# Nanobody variants against a bacterial MbtH domain protein

Target, an MbtH domain protein: MDELVQRLSEGKHPVEVGLRPEKTVTAFKESIDRGYVYIKFTQTRGGTELGVQLDEKACNFQTTNFEQATGTAHIEGDLTLNYVKVRCIADINLPTLTGEGNLEPVTEVTVA

Starting nanobody, numbered sequentially along the chain: QVQLVESGGGVVQPGRSLRLSCAASGFISSINAMGWYRQAPGKQRELVASIFSIGGMTNYADSVKGRFTISRDNSKNTMYLQMNSLKPEDTAVYYCATSEDNAISEEVRYHWGQGTQVTVSS

Folding the sequences together gives this model.
């Protein structure tokens, strides 16, 4: 298995939300509504920025208050990293737009 | 596959500007991220700037933030790197790179161009 995929799949890693032009909770909400978010794993050399296609059924916003910028957003979604299909799982603290996340290789799908 | 052609390198004095271009052809529909990397002699190749296809989000190395700007012209399948306020430490071969992954990292596998030399010296 790819070394980067394996490393990010073991344990929990610090992450932050990637946003442009500015890092705001409003912008994060808009990216969630589009179904596509950026998650950066910050403890690799130079960081590892992932574009994540959200799985809306797996995300959890029950403790999230986007208007007050409080609580935690649970996100899950899919991407390909070094030709490995992976799932990205992250919990993001809204006051800081940072949190913890990990990858899970998709074991039921062979990608050519 | 994807073919990448860089241009715009050269020799300039410190404080001056250059604009690099990277034209992509071939299976360009498979490109999900693009970037510029540079490699100075005896050093590891490093990410300079990147841009995602979806959403257009950009990233920059700390050493170039505020001086370099990456952009993309989808109608020409061309990516640009505007390099302002150039410093001697920016001297390197600059490589265009594309990824079929939804990821930008120094550890991602890329399709690479041939490189273009940028030299900043008095």
């Amino acid at each position: 298995m790819d070394e980067l995929v394996q490393r990010l799949s073991e344990g929990k890693h610090p992450v932050e939300v990637g946003l442009r032009p500015e890092k705001t909770v409003t912008a994060f909400k808009e990216s969630i509504d589009r179904g596509y978010v950026y998650i950066k794993f910050t403890q690799t050399r130079g960081g590892t920025e992932l574009g994540v296609q959200l799985d809306e059924k797996a995300c959890n916003f029950q403790t999230t208050n986007f208007e007050q910028a409080t609580g935690t957003a649970h996100i899950e979604g899919d991407l390909t990293l070094n030709y490995v299909k992976v799932r990205c799982i992250a919990d993001i603290n809204l006051p800081t737009l940072t949190g913890e996340g990990n990858l899970e290789p998709v074991t039921e799908v062979t990608v050519a | 596959q994807v073919q990448l052609v860089e241009s715009g390198g050269g020799v300039v004095q410190p404080g001056r500007s250059l604009r690099l271009s990277c034209a992509a052809s071939g299976f360009i529909s498979s490109i999900n991220a693009m970037g510029w990397y540079r490699q100075a002699p005896g050093k590891q190749r490093e990410l300079v700037a990147s841009i995602f296809s979806i959403g257009g989000m950009t990233n920059y190395a700390d050493s170039v933030k505020g001086r370099f700007t990456i952009s993309r012209d989808n109608s020409k399948n061309t990516m640009y790197l505007q390099m302002n306020s150039l410093k001697p430490e920016d001297t390197a071969v600059y490589y265009c790179a594309t990824s079929e992954d939804n990821a930008i990292s120094e550890e991602v596998r890329y399709h690479w161009g041939q490189g273009t030399q940028v030299t900043v010296s008095s």

All structures here are modeled, and every effect on binding is a prediction rather than a measurement.

1. What does T58P do in the binder's CDR2 loop? Result: it is predicted to be neutral. Threonine and proline both just graze target R20, and although binder M57 loses its packing against target Y38, the net effect is negligible. The starting design remains the parent sequence, the one from which the next variant is made.

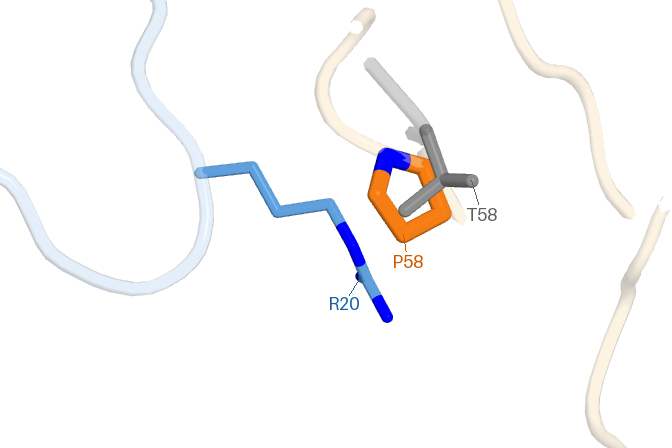
T58P beside target R20, with the old side chain in gray, the new one in orange and the target in blue. These views use one predicted model apiece and draw its polar contacts as dashes; only those that persist from model to model count as bonds in the text.

2. What happens when S105G removes a side chain from CDR3? Result: the variant comes out ahead in the prediction and becomes the parent sequence. Serine rests against target T48 and hydrogen-bonds to it, whereas glycine only brushes target G47. Lost contacts do not explain a gain, but glycine may let the loop adopt a more comfortable backbone shape.

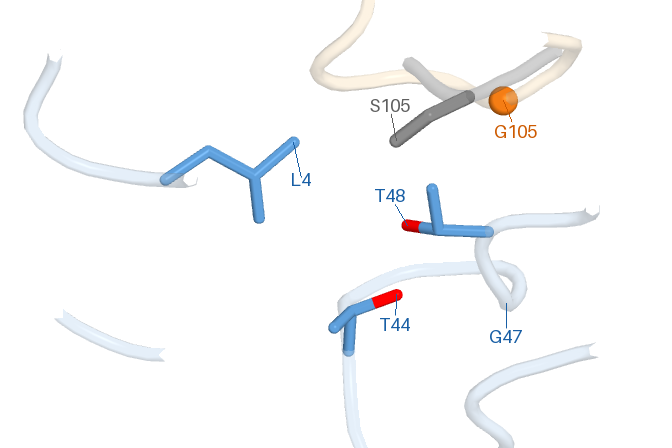
S105G with target L4, T44, G47 and T48.

3. How does V108S, a polar substitution in CDR3, fare? Result: it is far inferior by the score. Valine makes only glancing contact with target T48, L81 and N82, yet the serine variant cannot be placed reliably on the target. The hydrophobic valine may help hold the loop in shape.

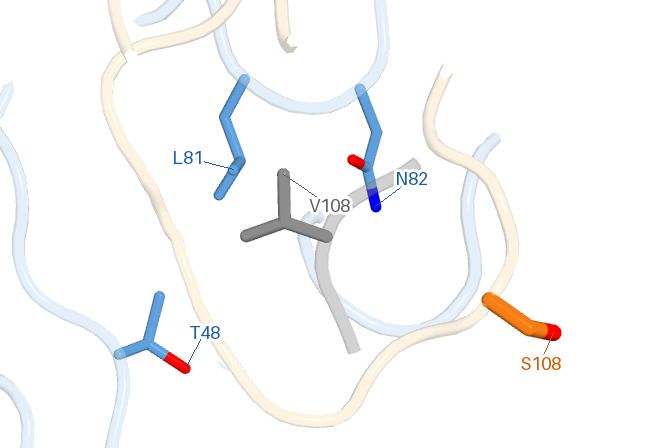
V108S laid onto the parent's pose, with target T48, L81 and N82.

4. What comes of N102T, which trades one polar CDR3 residue for another? Result: the variant is expected to be a much weaker binder. Asparagine hydrogen-bonds to target Y36 and sits against target G51, pairing with it backbone to backbone. Threonine yields no dependable binding pose, perhaps because its branched beta carbon interferes with that close approach.

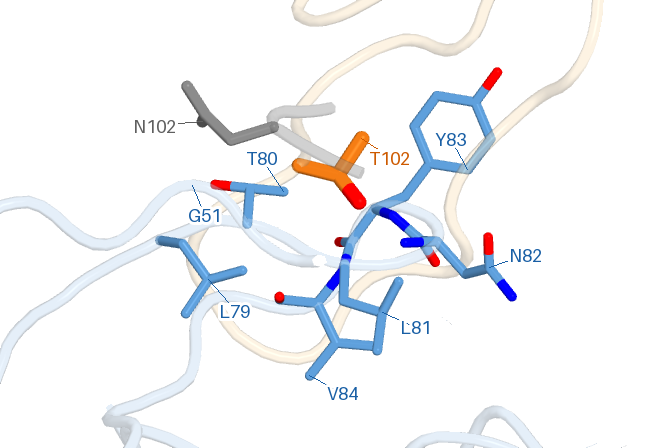
N102T laid onto the parent's pose, with target G51 and L79 through V84.

5. What does reversing a CDR3 charge with D101R do? Result: it is predicted to be strongly deleterious. Aspartate fits against target T80 and L81 and hydrogen-bonds to the backbone of target N82 and Y83. With arginine the complex is uncertain, so either bulk or charge could be responsible.

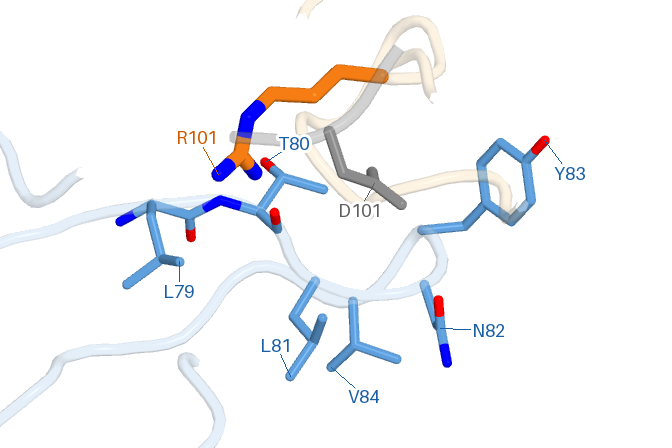
D101R laid onto the parent's pose, with target L79 through V84.

6. How does M57Y, which puts an aromatic ring in CDR2, compare? Result: the variant is predicted to bind more tightly and is carried forward. Methionine spreads across target G18, L19, R20, Y38 and E49, while tyrosine here lies against R20 and Y38. Binder E107 also loses a hydrogen bond to the backbone of target R45. A rigid ring may suit the flat arginine and tyrosine side chains better than flexible methionine does.

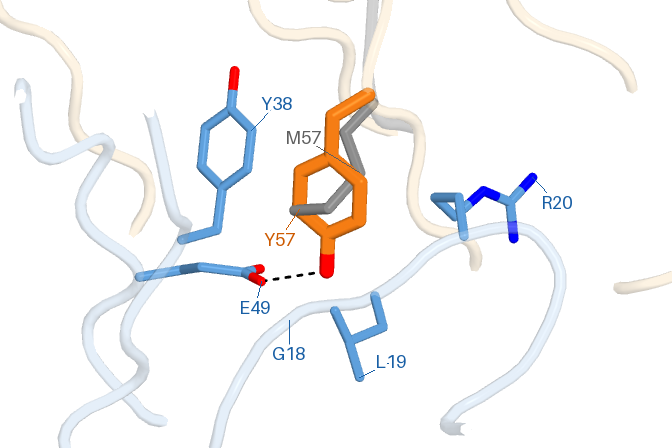
M57Y with target G18, L19, R20, Y38 and E49.

7. What is the effect of H111Y at the end of CDR3? Result: the variant comes out about level with the parent sequence, which keeps its histidine. Either ring only skims target Y83, and binder E100 loses its packing against that residue at no evident cost.

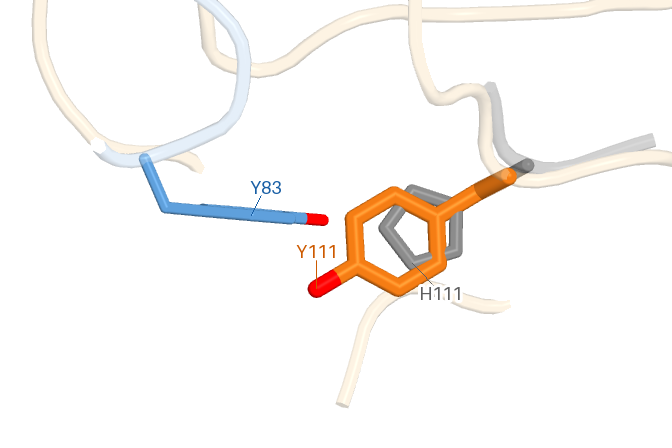
H111Y beside target Y83.

8. What happens when G55D adds an acidic side chain to CDR2? Result: the variant is superior by the score and becomes the parent sequence. Glycine has no lasting contact with the target, whereas aspartate leans on target Y38 and hydrogen-bonds to it. This may outweigh the loss of the hydrogen bond between the backbone of binder I54 and that same tyrosine.

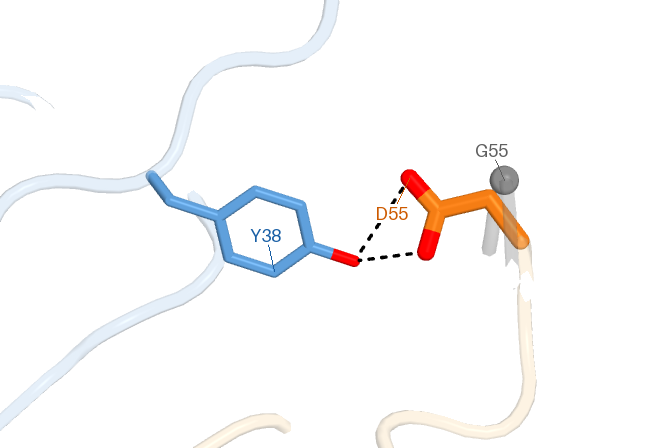
G55D beside target Y38.

9. How does the longer, uncharged side chain of D101Q fare in CDR3? Result: the variant is predicted to bind more weakly. Glutamine still touches target T80 but gives up the packing against target L81 and the hydrogen bond to the backbone of target N82. A new hydrogen bond from binder E100 to target Y83 apparently does not make up the difference.

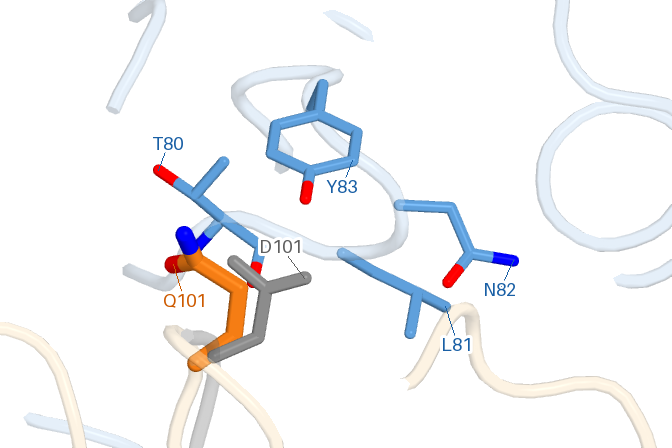
D101Q with target T80, L81, N82 and Y83.

10. What follows from D55L, a hydrophobic substitution in CDR2? Result: it is predicted to be neutral, so aspartate stays. Leucine settles against target R34 instead of Y38, and the backbone of binder I54 regains its hydrogen bond to target Y38. Meanwhile, binder Y57 and N59 lose their contacts with target E49. These gains and losses may roughly cancel.

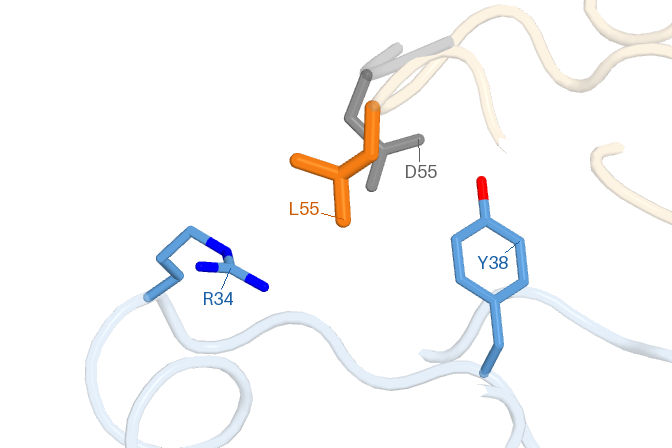
D55L with target R34 and Y38.

11. What about a small polar residue at the same position, D55S? Result: the variant comes out far behind in the prediction. Serine packs against target Y38 and hydrogen-bonds to it as aspartate does, so the local contacts do not explain the drop. Binder I54 loses its packing against target Y36, which may contribute.

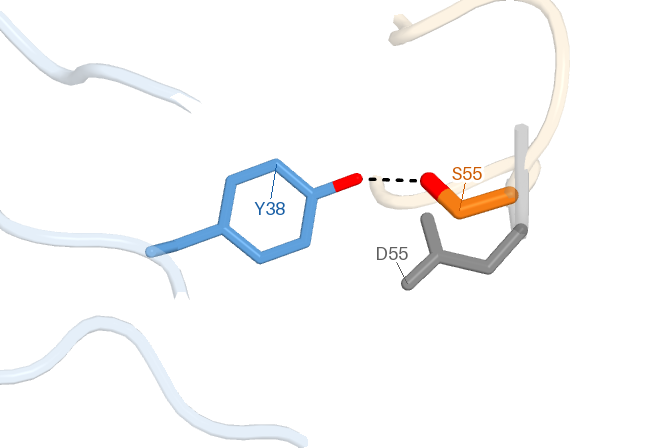
D55S beside target Y38.

12. What does G56Y do by placing a large ring at the next CDR2 position? Result: predicted binding is about the same, and the parent sequence stands. Glycine lightly touches target R20, and tyrosine finds no consistent partner, suggesting that this position lies at the edge of the interface.

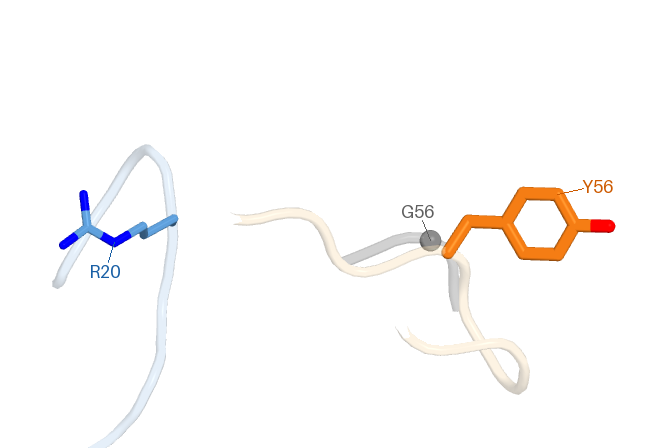
G56Y with target R20.

13. How does N102D, turning a CDR3 amide into an acid, compare? Result: it is roughly equivalent by the score and is not adopted. Aspartate preserves the hydrogen bond to target Y36, along with the packing and backbone pairing at target G51. Its close resemblance to asparagine suggests that shape matters more than charge here.

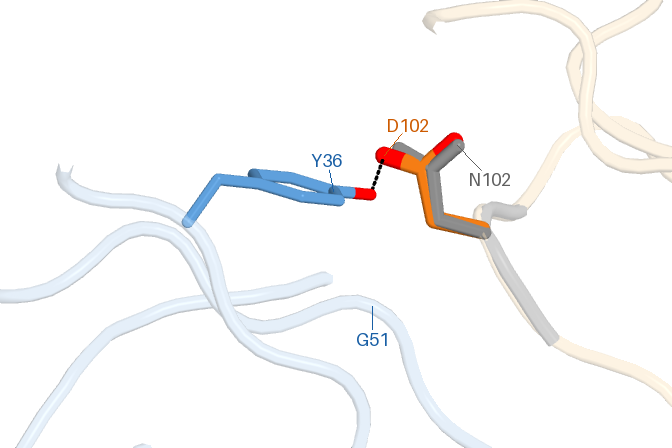
N102D with target Y36 and G51.

14. What happens with a hydrophobic residue there, N102V? Result: the variant is predicted to bind far more weakly. Where asparagine engages target Y36 and G51, valine gives no trustworthy model of the complex. Valine and threonine both branch at the beta carbon, while asparagine and aspartate do not, which supports the idea that such branching fits poorly here.

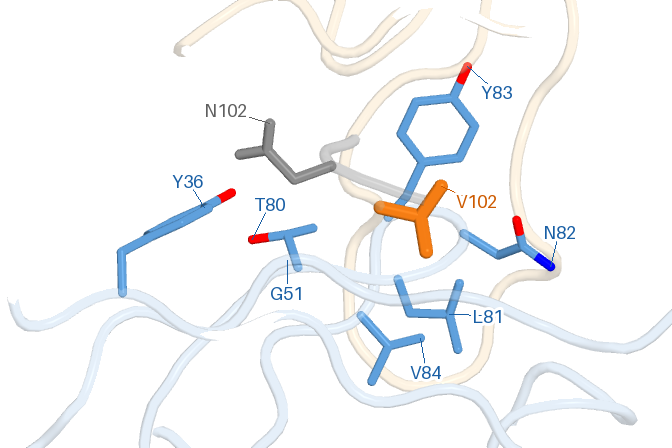
N102V laid onto the parent's pose, with target Y36, G51 and T80 through V84.

15. How does H111Y behave in CDR3 now that the parent sequence includes G55D? Result: it is again predicted to be neutral and is left out. Histidine and tyrosine each make only marginal contact with target Y83, so the larger ring seems to have little to offer.

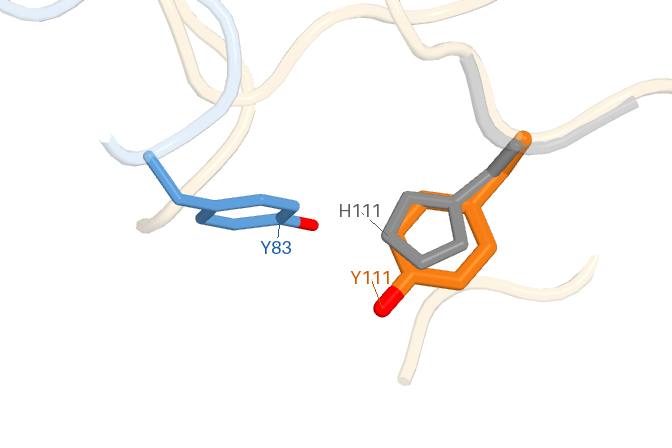
H111Y next to target Y83.

16. What does shortening a CDR3 side chain with D101S do? Result: it is predicted to be beneficial and is kept. Serine lets go of target T80 but retains the packing against target L81 and the hydrogen bond to the backbone of target N82. Next door, binder N102 gives up its bond to target Y36, gaining packing against target L79 and hydrogen bonds to the backbone of target T80. Taken with the arginine and glutamine variants, this suggests that a smaller residue lets the loop settle more closely against the target strand.

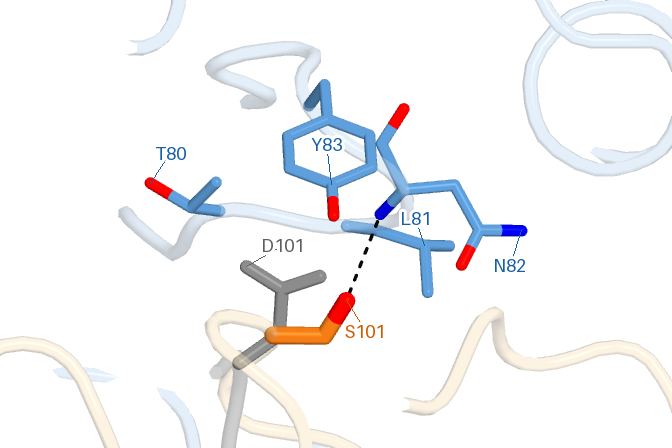
D101S with target T80, L81, N82 and Y83.

The best design overall carries G55D+M57Y+D101S+S105G. It comes out far ahead of the starting nanobody in the prediction, and its interface is modeled with confidence.

Final sequence: QVQLVESGGGVVQPGRSLRLSCAASGFISSINAMGWYRQAPGKQRELVASIFSIDGYTNYADSVKGRFTISRDNSKNTMYLQMNSLKPEDTAVYYCATSESNAIGEEVRYHWGQGTQVTVSS

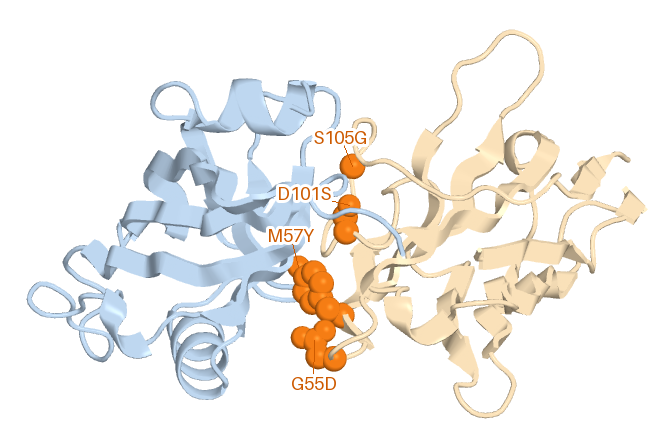
The whole final complex, with the target in pale blue, the binder in pale orange and the side chains that differ from the start as orange spheres.

The predictions favor a binder whose CDR3 lies along the target's strands, with binder N102 pairing backbone to backbone with target G51 and T80, and binder I104 with target E49. Charged residues, none of them varied here, flank this core: binder E106, E107 and R109 form salt bridges with target R45, R7 and D2, respectively. Within the loop, the preferred residues are a small hydrogen-bonding serine at 101, asparagine or aspartate at 102, glycine at 105 and valine at 108.

In CDR2, the predictions favor covering target Y38 and its neighbors. Binder F52 lies against that ring, binder I54 meets target Y36, and an aromatic residue at 57 spans target R20 and Y38. At binder position 55, aspartate and leucine do about equally well, while the substitutions tried at 56, 58 and 111 make little difference. The binder residues to avoid, by these predictions, are long side chains at 101, beta-branched ones at 102, and serine at 55 or 108.